# An antibody against the strand and helix surface of Pcc1

A phenylalanine on a β-strand, surrounded by several antibody side chains, was the most distinctive residue of the site studied here. It belonged to the target, the transcription factor Pcc1 from Methanotorris, and the binder was an antibody Fv. Every structure and every effect described below came from a computer prediction of the interface, and none was measured.

Target sequence: MKVRFKMNIPSKEEICESLKVDNTSEGIIIKVNCKQNNMEVYIETHSIGSLKNALDDLFVNYSMGESIVKIARD

Starting antibody: VH: QVQLQQSGAELVRPGTSVKVSCKASGYNFTRKLMQWIKQRPGQGLEWIGVILPFDNSPDYNANFKGKATLTADKSSSIVYMQLSSLTSDDSAVYFCARAGDGDLGGLEYWGQGTTLTVSS VL: DVVMTQTPLSLPVSLGDQASISCSSSQSLLDSKGNNQLHWYLQKPGQSPKLLIYKASNRASGVPDRFSGSGSGTYFTLKISRVEAEDLGVYFCSQDNQVPPTFGGGTKLEIK

Predicted structure:
């Protein structure tokens, strides 16, 4: 059995492109598709733990990208 | 402090539906998975499903597809679980729970539980 | 689904005794990073489960060092070196290495 999550994150294209990943390892699929002001994320795993780790990593890196852009505007 | 506060006990009749709530505080609600666990009296624990509040993306244990529906309200930081077509088998305590931060495993944060009694 | 089997079902003890609870799984709980995705919880009457041990051997925050977990793959053990009154209740093992996450049937730790 697999868990599959598909979500959309509002995102500036430069942040999305810095996070763009096409990582396929044994049992885990992570795909990021960047559209204007939108990041489409697909995650497929066999475990909730792997899903949690993938989401945690994604949101940490997304937050870092936002902070860098905010600092540069100041 | 991470806190999960659940709605109160429910006494309902068979064939009806019920909606249990879990209000989260102390963390970024939209970015963490919320899981739901069923415990019948004298029985073990059973995983119902999971939701990511960010995009209202649920996934379910096959045993609960068609029985449970998970939704999230980002503005209030509440996850809801609706149980439909209730029978006596649905009488249980229901918990919402969240995994720990970082490399921590397992379910570190639990709501206090909601007792559901389905009586004819 | 991964079947989790706990033994014993009931474990009567005197305060100060050592207690040992076993959990086995129908599949290996080692993930690709070498972590055992096996967790232990204590549930006291009328309360939510409390995480004690995560990833087989790591104590959760605030858990006394008289609790220890060990094991790998398909067989795991929780030990309590000196049982105190606050340790009484039902212990559950759990796996989240495979969907759906599953739980053992529980072990009731109680006074003789």
């Amino acid at each position: 059995m697999k868990v599959r999550f598909k979500m959309n994150i509002p995102s500036k294209e430069e942040i999305c492109e810095s996070l763009k990943v096409d990582n396929t390892s044994e049992g885990i699929i992570i795909k990021v598709n960047c559209k204007q002001n939108n990041m489409e994320v697909y995650i497929e795993t066999h475990s909730i733990g792997s899903l949690k780790n993938a989401l945690d990593d994604l949101f940490v890196n997304y937050s870092m990208g936002e902070s860098i852009v905010k600092i540069a505007r100041d | 402090q991470v806190q999960l506060q659940q709605s109160g006990a429910e006494l309902v009749r068979p064939g009806t539906s019920v909606k249990v709530s879990c209000k989260a505080s102390g963390y970024n609600f939209t970015r963490k998975l919320m899981q739901w666990i069923k415990q019948r009296p004298g029985q073990g624990l059973e995983w119902i499903g999971v939701i990511l509040p960010f995009d209202n993306s649920p996934d379910y244990n096959a045993n609960f597809k068609g029985k449970a529906t998970l939704t999230a309200d980002k503005s209030s930081s509440i996850v809801y679980m609706q149980l439909s077509s209730l029978t006596s088998d649905d009488s249980a305590v229901y918990f919402c729970a969240r995994a720990g931060d970082g490399d921590l495993g397992g379910l570190e944060y639990w709501g206090q539980g909601t007792t559901l009694t389905v009586s004819s | 689904d991964v079947v989790m089997t706990q033994t014993p079902l009931s474990l009567p003890v005197s305060l100060g005794d050592q207690a040992s609870i076993s959990c086995s799984s129908s599949q290996s709980l080692l993930d690709s990073k070498g972590n055992n995705q096996l967790h232990w919880y204590l549930q006291k009457p009328g309360q939510s489960p409390k995480l004690l041990i995560y990833k087989a051997s790591n104590r959760a925050s605030g858990v006394p060092d008289r609790f220890s977990g060990s094991g790998s793959g398909t067989y795991f053990t929780l030990k309590i070196s000196r049982v105190e009154a606050e340790d009484l209740g039902v212990y559950f093992c759990s796996q989240d290495n495979q969907v759906p996450p599953t739980f053992g049937g529980g072990t009731k730790l109680e006074i003789k």

Residues are numbered sequentially along each chain, not by an antibody scheme. Those marked heavy or light belong to the antibody, and all others to the target.

The phenylalanine, Phe5, shared its strand with Val3, Met7 and Ile9, while a helical surface supplied Ile48, Leu51, Lys52, Leu55, Asp56 and Phe59. In the starting model, heavy Leu33, Val50 and Leu52 each bridged strand and helix. Each step was compared with the baseline, the best design up to that point.

## CDR-H2 and the target strand

Binding was predicted to improve greatly with heavy aspartate 55 to alanine. The aspartate, in CDR-H2, had rested against Met7 and hydrogen bonded to the backbone of Asn8. Alanine kept only the Met7 contact. Heavy Ser57 also lost its packing on Phe5 and its hydrogen bond to the Lys6 backbone, and heavy Gly100 lost a hydrogen bond to Lys52. The favorable result thus came with fewer contacts. One possible reason is that stripping water from a carboxylate beside a methionine cost more than its hydrogen bond returned. Heavy Ala55 entered the baseline.

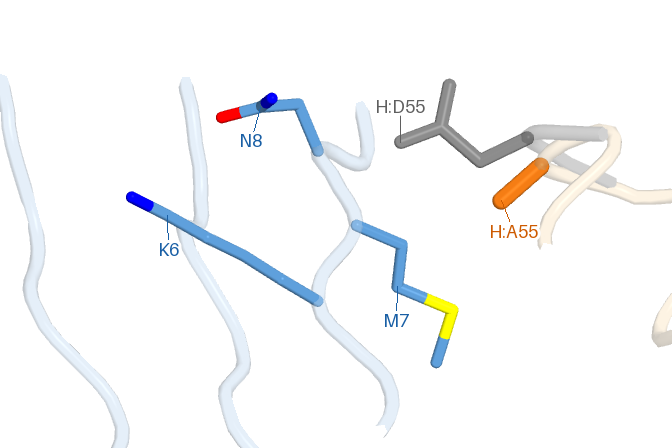
Heavy aspartate 55 to alanine beside Lys6, Met7 and Asn8, with the old side chain gray, the new one orange and the target's residues blue. Each close-up shows one of several predicted models, with close polar atoms joined by dashes; the text counts only contacts that most of the models share.

The substitution of heavy phenylalanine 54 to tyrosine left the computed affinity about the same. Both rings lay against Ile9 and Phe59, and the added hydroxyl found no hydrogen bond partner on the target. The baseline kept its phenylalanine.

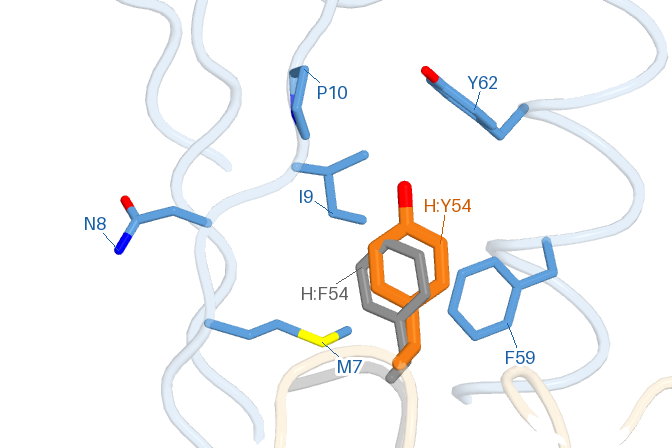
Heavy phenylalanine 54 to tyrosine, near Met7, Ile9, Phe59 and Tyr62.

A variant combining heavy serine 57 to tryptophan with light asparagine 97 to histidine was predicted to lower affinity. The tryptophan pressed against Phe5 and Lys6, which the serine had only grazed. In CDR-L3, the histidine stayed as marginal to His46 and Ser47 as the asparagine had been. The extra packing did not explain the decline, and neither substitution could be blamed alone. Both were dropped.

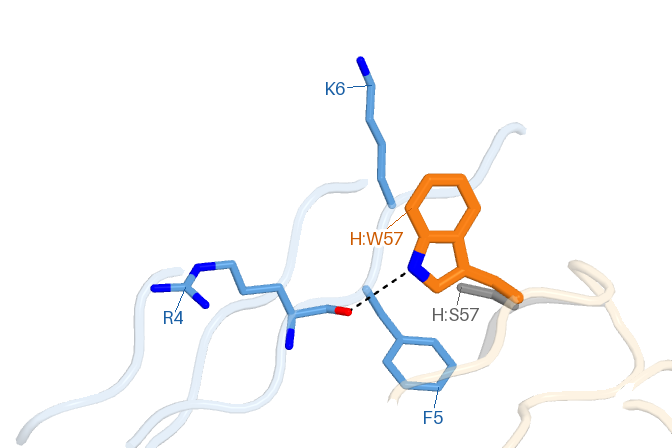
Heavy serine 57 to tryptophan, with Arg4, Phe5 and Lys6.

Modelled binding was weaker than the baseline's after heavy isoleucine 51 to tyrosine together with light serine 32 to aspartate. The isoleucine, in CDR-H2, had brushed Phe5, whereas the tyrosine made no stable contact. The aspartate, in CDR-L1, lay at the fringe of Ser25 and Glu26, where like charges may have repelled. Phe5 also gained heavy Ser57 as a partner and lost heavy Leu33, suggesting a disturbance of the central packing. The pair was not kept.

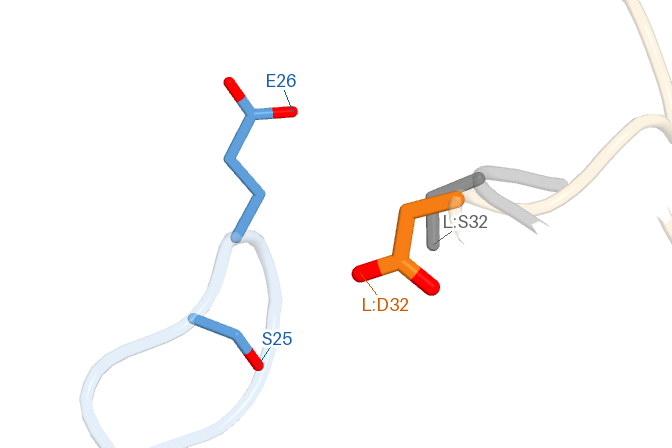
Light serine 32 to aspartate, with Ser25 and Glu26.

After heavy leucine 52 to glycine and light proline 101 to valine, predicted binding fell sharply, and the antibody could no longer be placed reliably. The leucine had joined Phe5 and Met7 on the strand to Leu55 on the helix, and the proline, in CDR-L3, had covered Ile48. Glycine would leave a hydrophobic gap, and losing proline could loosen the loop. Either might have contributed, and both were discarded.

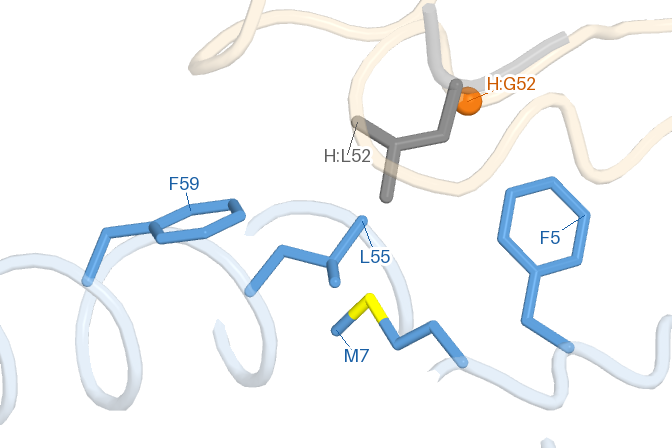
Heavy leucine 52 to glycine, among Phe5, Met7, Leu55 and Phe59.

Binding was predicted to improve with heavy serine 57 to threonine and heavy proline 58 to alanine. Where serine had made only glancing contact, threonine packed against Phe5 and hydrogen bonded to the Lys6 backbone. The alanine, like the proline, scarcely reached Phe5. Threonine's extra methyl group may have suited the strand, or removing the proline may have let the loop settle. The step did not separate these effects, and both substitutions joined the baseline.

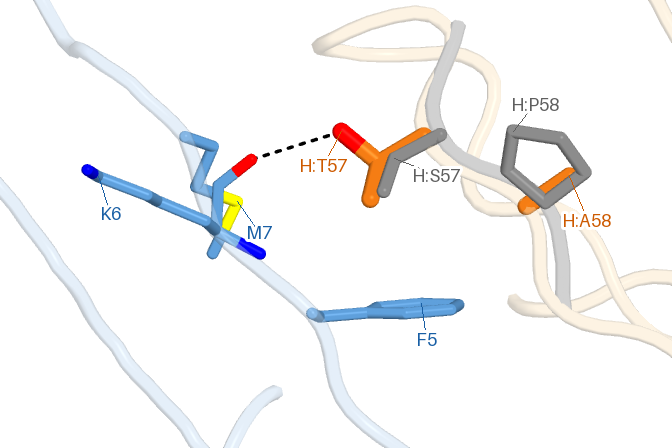
Heavy serine 57 to threonine and proline 58 to alanine, beside Phe5, Lys6 and Met7.

The substitution of heavy leucine 52 to arginine severely compromised the computed affinity. In the baseline, this leucine touched Phe5, Met7, Leu55 and now Phe59. The variant adopted a different pose, with the arginine against Ser18, outside the original site. The nonpolar patch probably could not accommodate a long, charged side chain. This single substitution implicated the leucine directly, and the baseline retained it.

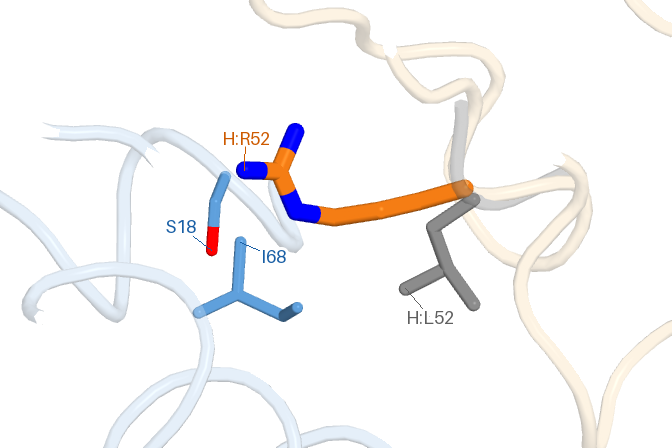
Heavy leucine 52 to arginine, with Ser18 and Ile68.

## CDR-L3 and CDR-H3

The variant with light glutamine 98 to serine was predicted to preserve affinity. The glutamine, in CDR-L3, had skimmed His46, and the serine skimmed His46 and Ser47. Exchanging one polar side chain for another at this rim apparently mattered little, and the baseline stood.

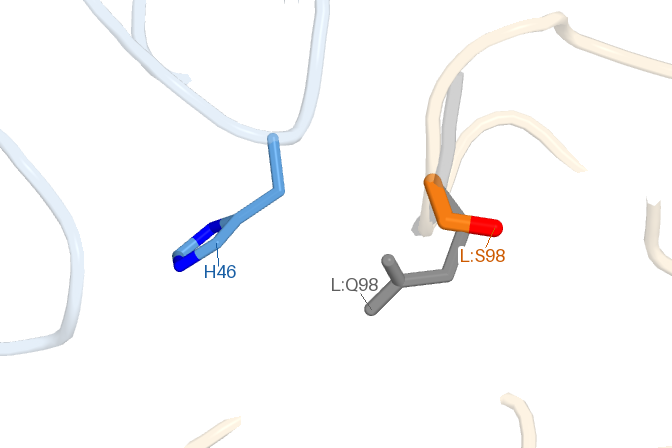
Light glutamine 98 to serine, next to His46.

Modelled binding for heavy aspartate 101 to glycine was far below that of the baseline. The aspartate, in CDR-H3, had only a faint contact with Lys52, and the glycine had no persistent contact. So small a difference did not account for the result. The charge may have attracted the lysine from a distance, or a run of glycines at heavy positions 100 to 102 may have made the loop too flexible. The aspartate stayed.

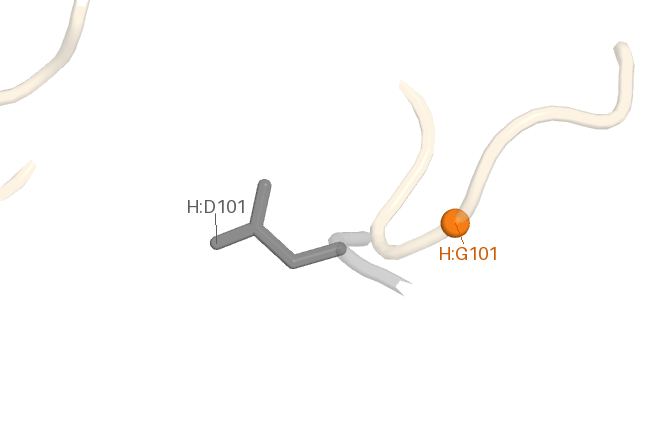
Heavy aspartate 101 to glycine, with no target residue close enough to be drawn.

## Around the target's Phe59

After heavy phenylalanine 54 to leucine, predicted binding rose. Leucine met the same partners as the ring had, Ile9 and Phe59, so the contacts alone did not explain the gain. Since tyrosine had been neutral here, a smaller, branched side chain may simply have fitted better than either aromatic. Heavy Leu54 was carried forward.

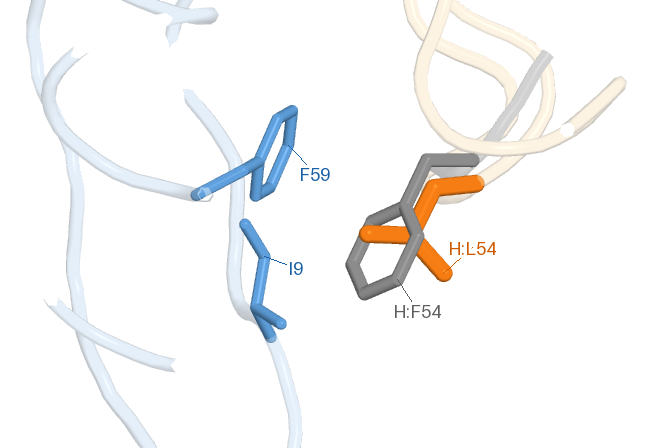
Heavy phenylalanine 54 to leucine, with Ile9 and Phe59.

Binding was predicted to hold with heavy arginine 31 to asparagine. The arginine, in CDR-H1, had lain against Phe59 and hydrogen bonded to Ser63. Asparagine kept the packing without the hydrogen bond, which suggested that this bond contributed little. The baseline was unchanged.

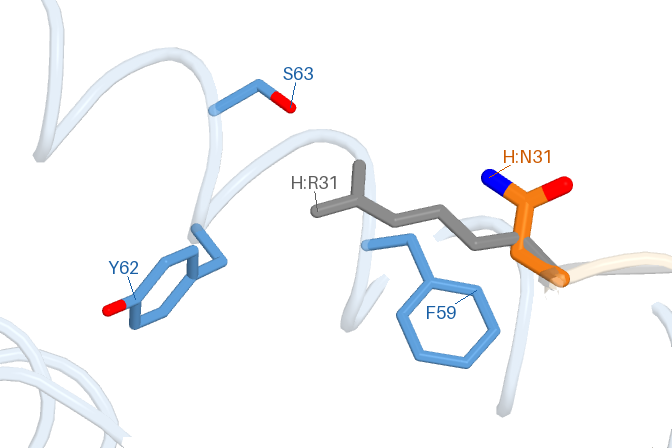
Heavy arginine 31 to asparagine, near Phe59, Tyr62 and Ser63.

The paired substitutions of heavy leucine 54 to arginine and heavy glycine 102 to phenylalanine greatly reduced the computed affinity and left no dependable model of the complex. The leucine had contacted nonpolar Ile9 and Phe59, poor partners for a charge. The glycine, in CDR-H3, had hydrogen bonded through its backbone to Lys52, a close approach that a bulky ring might obstruct. Their separate shares were unknown, and neither was kept.

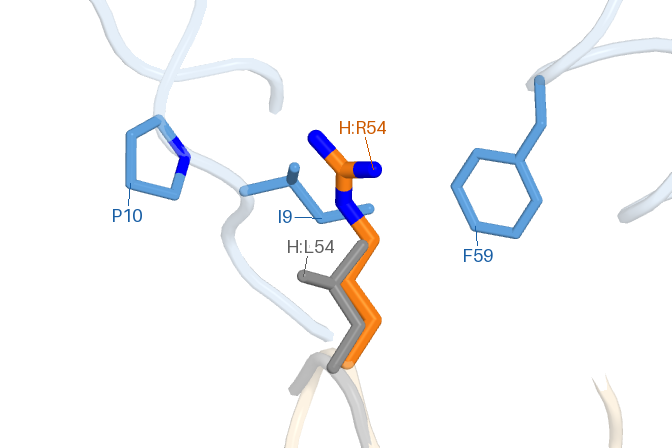
Heavy leucine 54 to arginine, with Ile9, Pro10 and Phe59.

## Around the target's Phe5 and Met7

The variant with heavy threonine 57 to asparagine and heavy aspartate 59 to serine was predicted to lower affinity greatly. In the current baseline, the threonine packed against Phe5 and Met7. Asparagine lost Met7 but kept Phe5 and hydrogen bonded to the Lys6 backbone. The aspartate, also in CDR-H2, had touched Val3 and Phe5 and hydrogen bonded to the Arg4 backbone, whereas serine hardly reached the strand. Heavy Val50 also parted from Phe5, and heavy Leu52 from Phe59. Together the substitutions seemed to loosen the whole loop, and they were set aside.

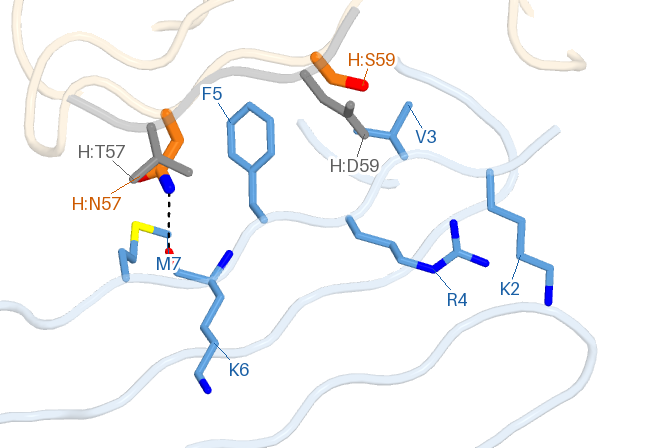
Heavy threonine 57 to asparagine and aspartate 59 to serine, along the target from Lys2 to Met7.

Modelled binding was far weaker than the baseline's with heavy alanine 55 to leucine and light serine 32 to glycine, and no trustworthy pose emerged. The alanine had sat against Met7, while the serine had no lasting target contact. Crowding by the leucine was therefore plausible, although an effect of glycine on CDR-L1 could not be excluded. The baseline stood.

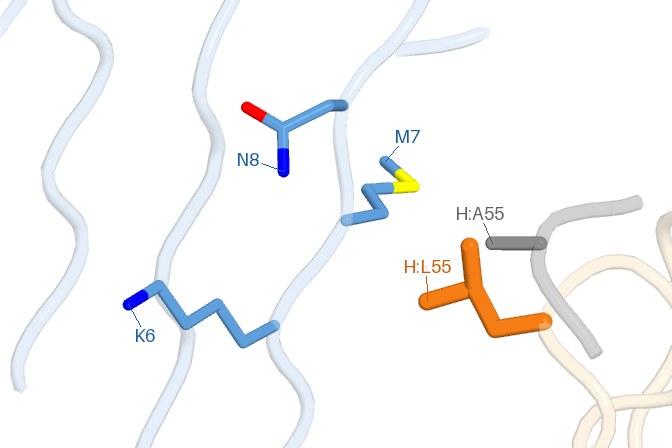
Heavy alanine 55 to leucine, beside Lys6, Met7 and Asn8.

After heavy leucine 33 to valine, predicted binding dropped steeply, and the position of the antibody became uncertain. From CDR-H1, the leucine had reached Phe5, Leu51, Lys52 and Leu55. Valine is also hydrophobic, but it is shorter and branches nearer the backbone, so it probably could not fill the same space. The leucine was retained.

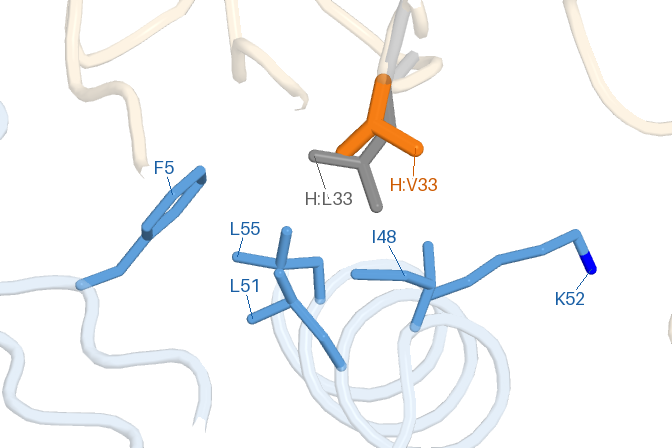
Heavy leucine 33 to valine, among Phe5, Ile48, Leu51, Lys52 and Leu55.

## The whole interface

The best design differed from the start by heavy Leu54, Ala55, Thr57 and Ala58, all in CDR-H2. It was predicted to bind far better than the starting antibody, and its interface was modelled with confidence.

Final antibody: VH: QVQLQQSGAELVRPGTSVKVSCKASGYNFTRKLMQWIKQRPGQGLEWIGVILPLANTADYNANFKGKATLTADKSSSIVYMQLSSLTSDDSAVYFCARAGDGDLGGLEYWGQGTTLTVSS VL: DVVMTQTPLSLPVSLGDQASISCSSSQSLLDSKGNNQLHWYLQKPGQSPKLLIYKASNRASGVPDRFSGSGSGTYFTLKISRVEAEDLGVYFCSQDNQVPPTFGGGTKLEIK

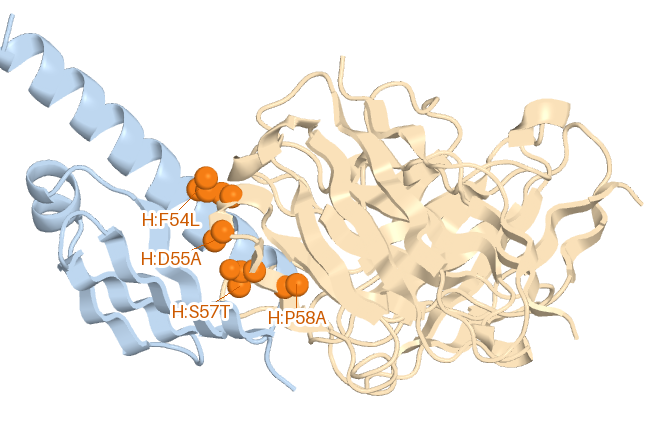
The final complex, with the target pale blue, the antibody pale orange and the side chains that differ from the start as orange spheres.

The predictions favored a close hydrophobic fit across Phe5, Met7, Leu51, Leu55 and Phe59, carried by leucines at heavy 33 and 52. Along the strand, they favored leucine over an aromatic at heavy 54, a small uncharged residue at heavy 55, and heavy Thr57 paired with Ala58, with heavy Asp59 bonding to the Arg4 backbone. They also favored keeping heavy Asp101, despite its slight contact.

The best model retained the salt bridge from heavy Lys32 to Asp56, the hydrogen bond from the heavy Gly102 backbone to Lys52, and a cover over Ile48 from heavy Trp47 and Val50 and light Val99 and Pro101. None of these was tested alone. Heavy 31 and light 98 each tolerated a smaller polar residue.

The predictions argued against shortening heavy Leu33, placing a charge at heavy 52 or putting glycine at heavy 101. Less certainly, because the evidence came from paired substitutions, they disfavored bulk at heavy 55, 57 and 102, a charge at heavy 54 and a shorter side chain at heavy 59.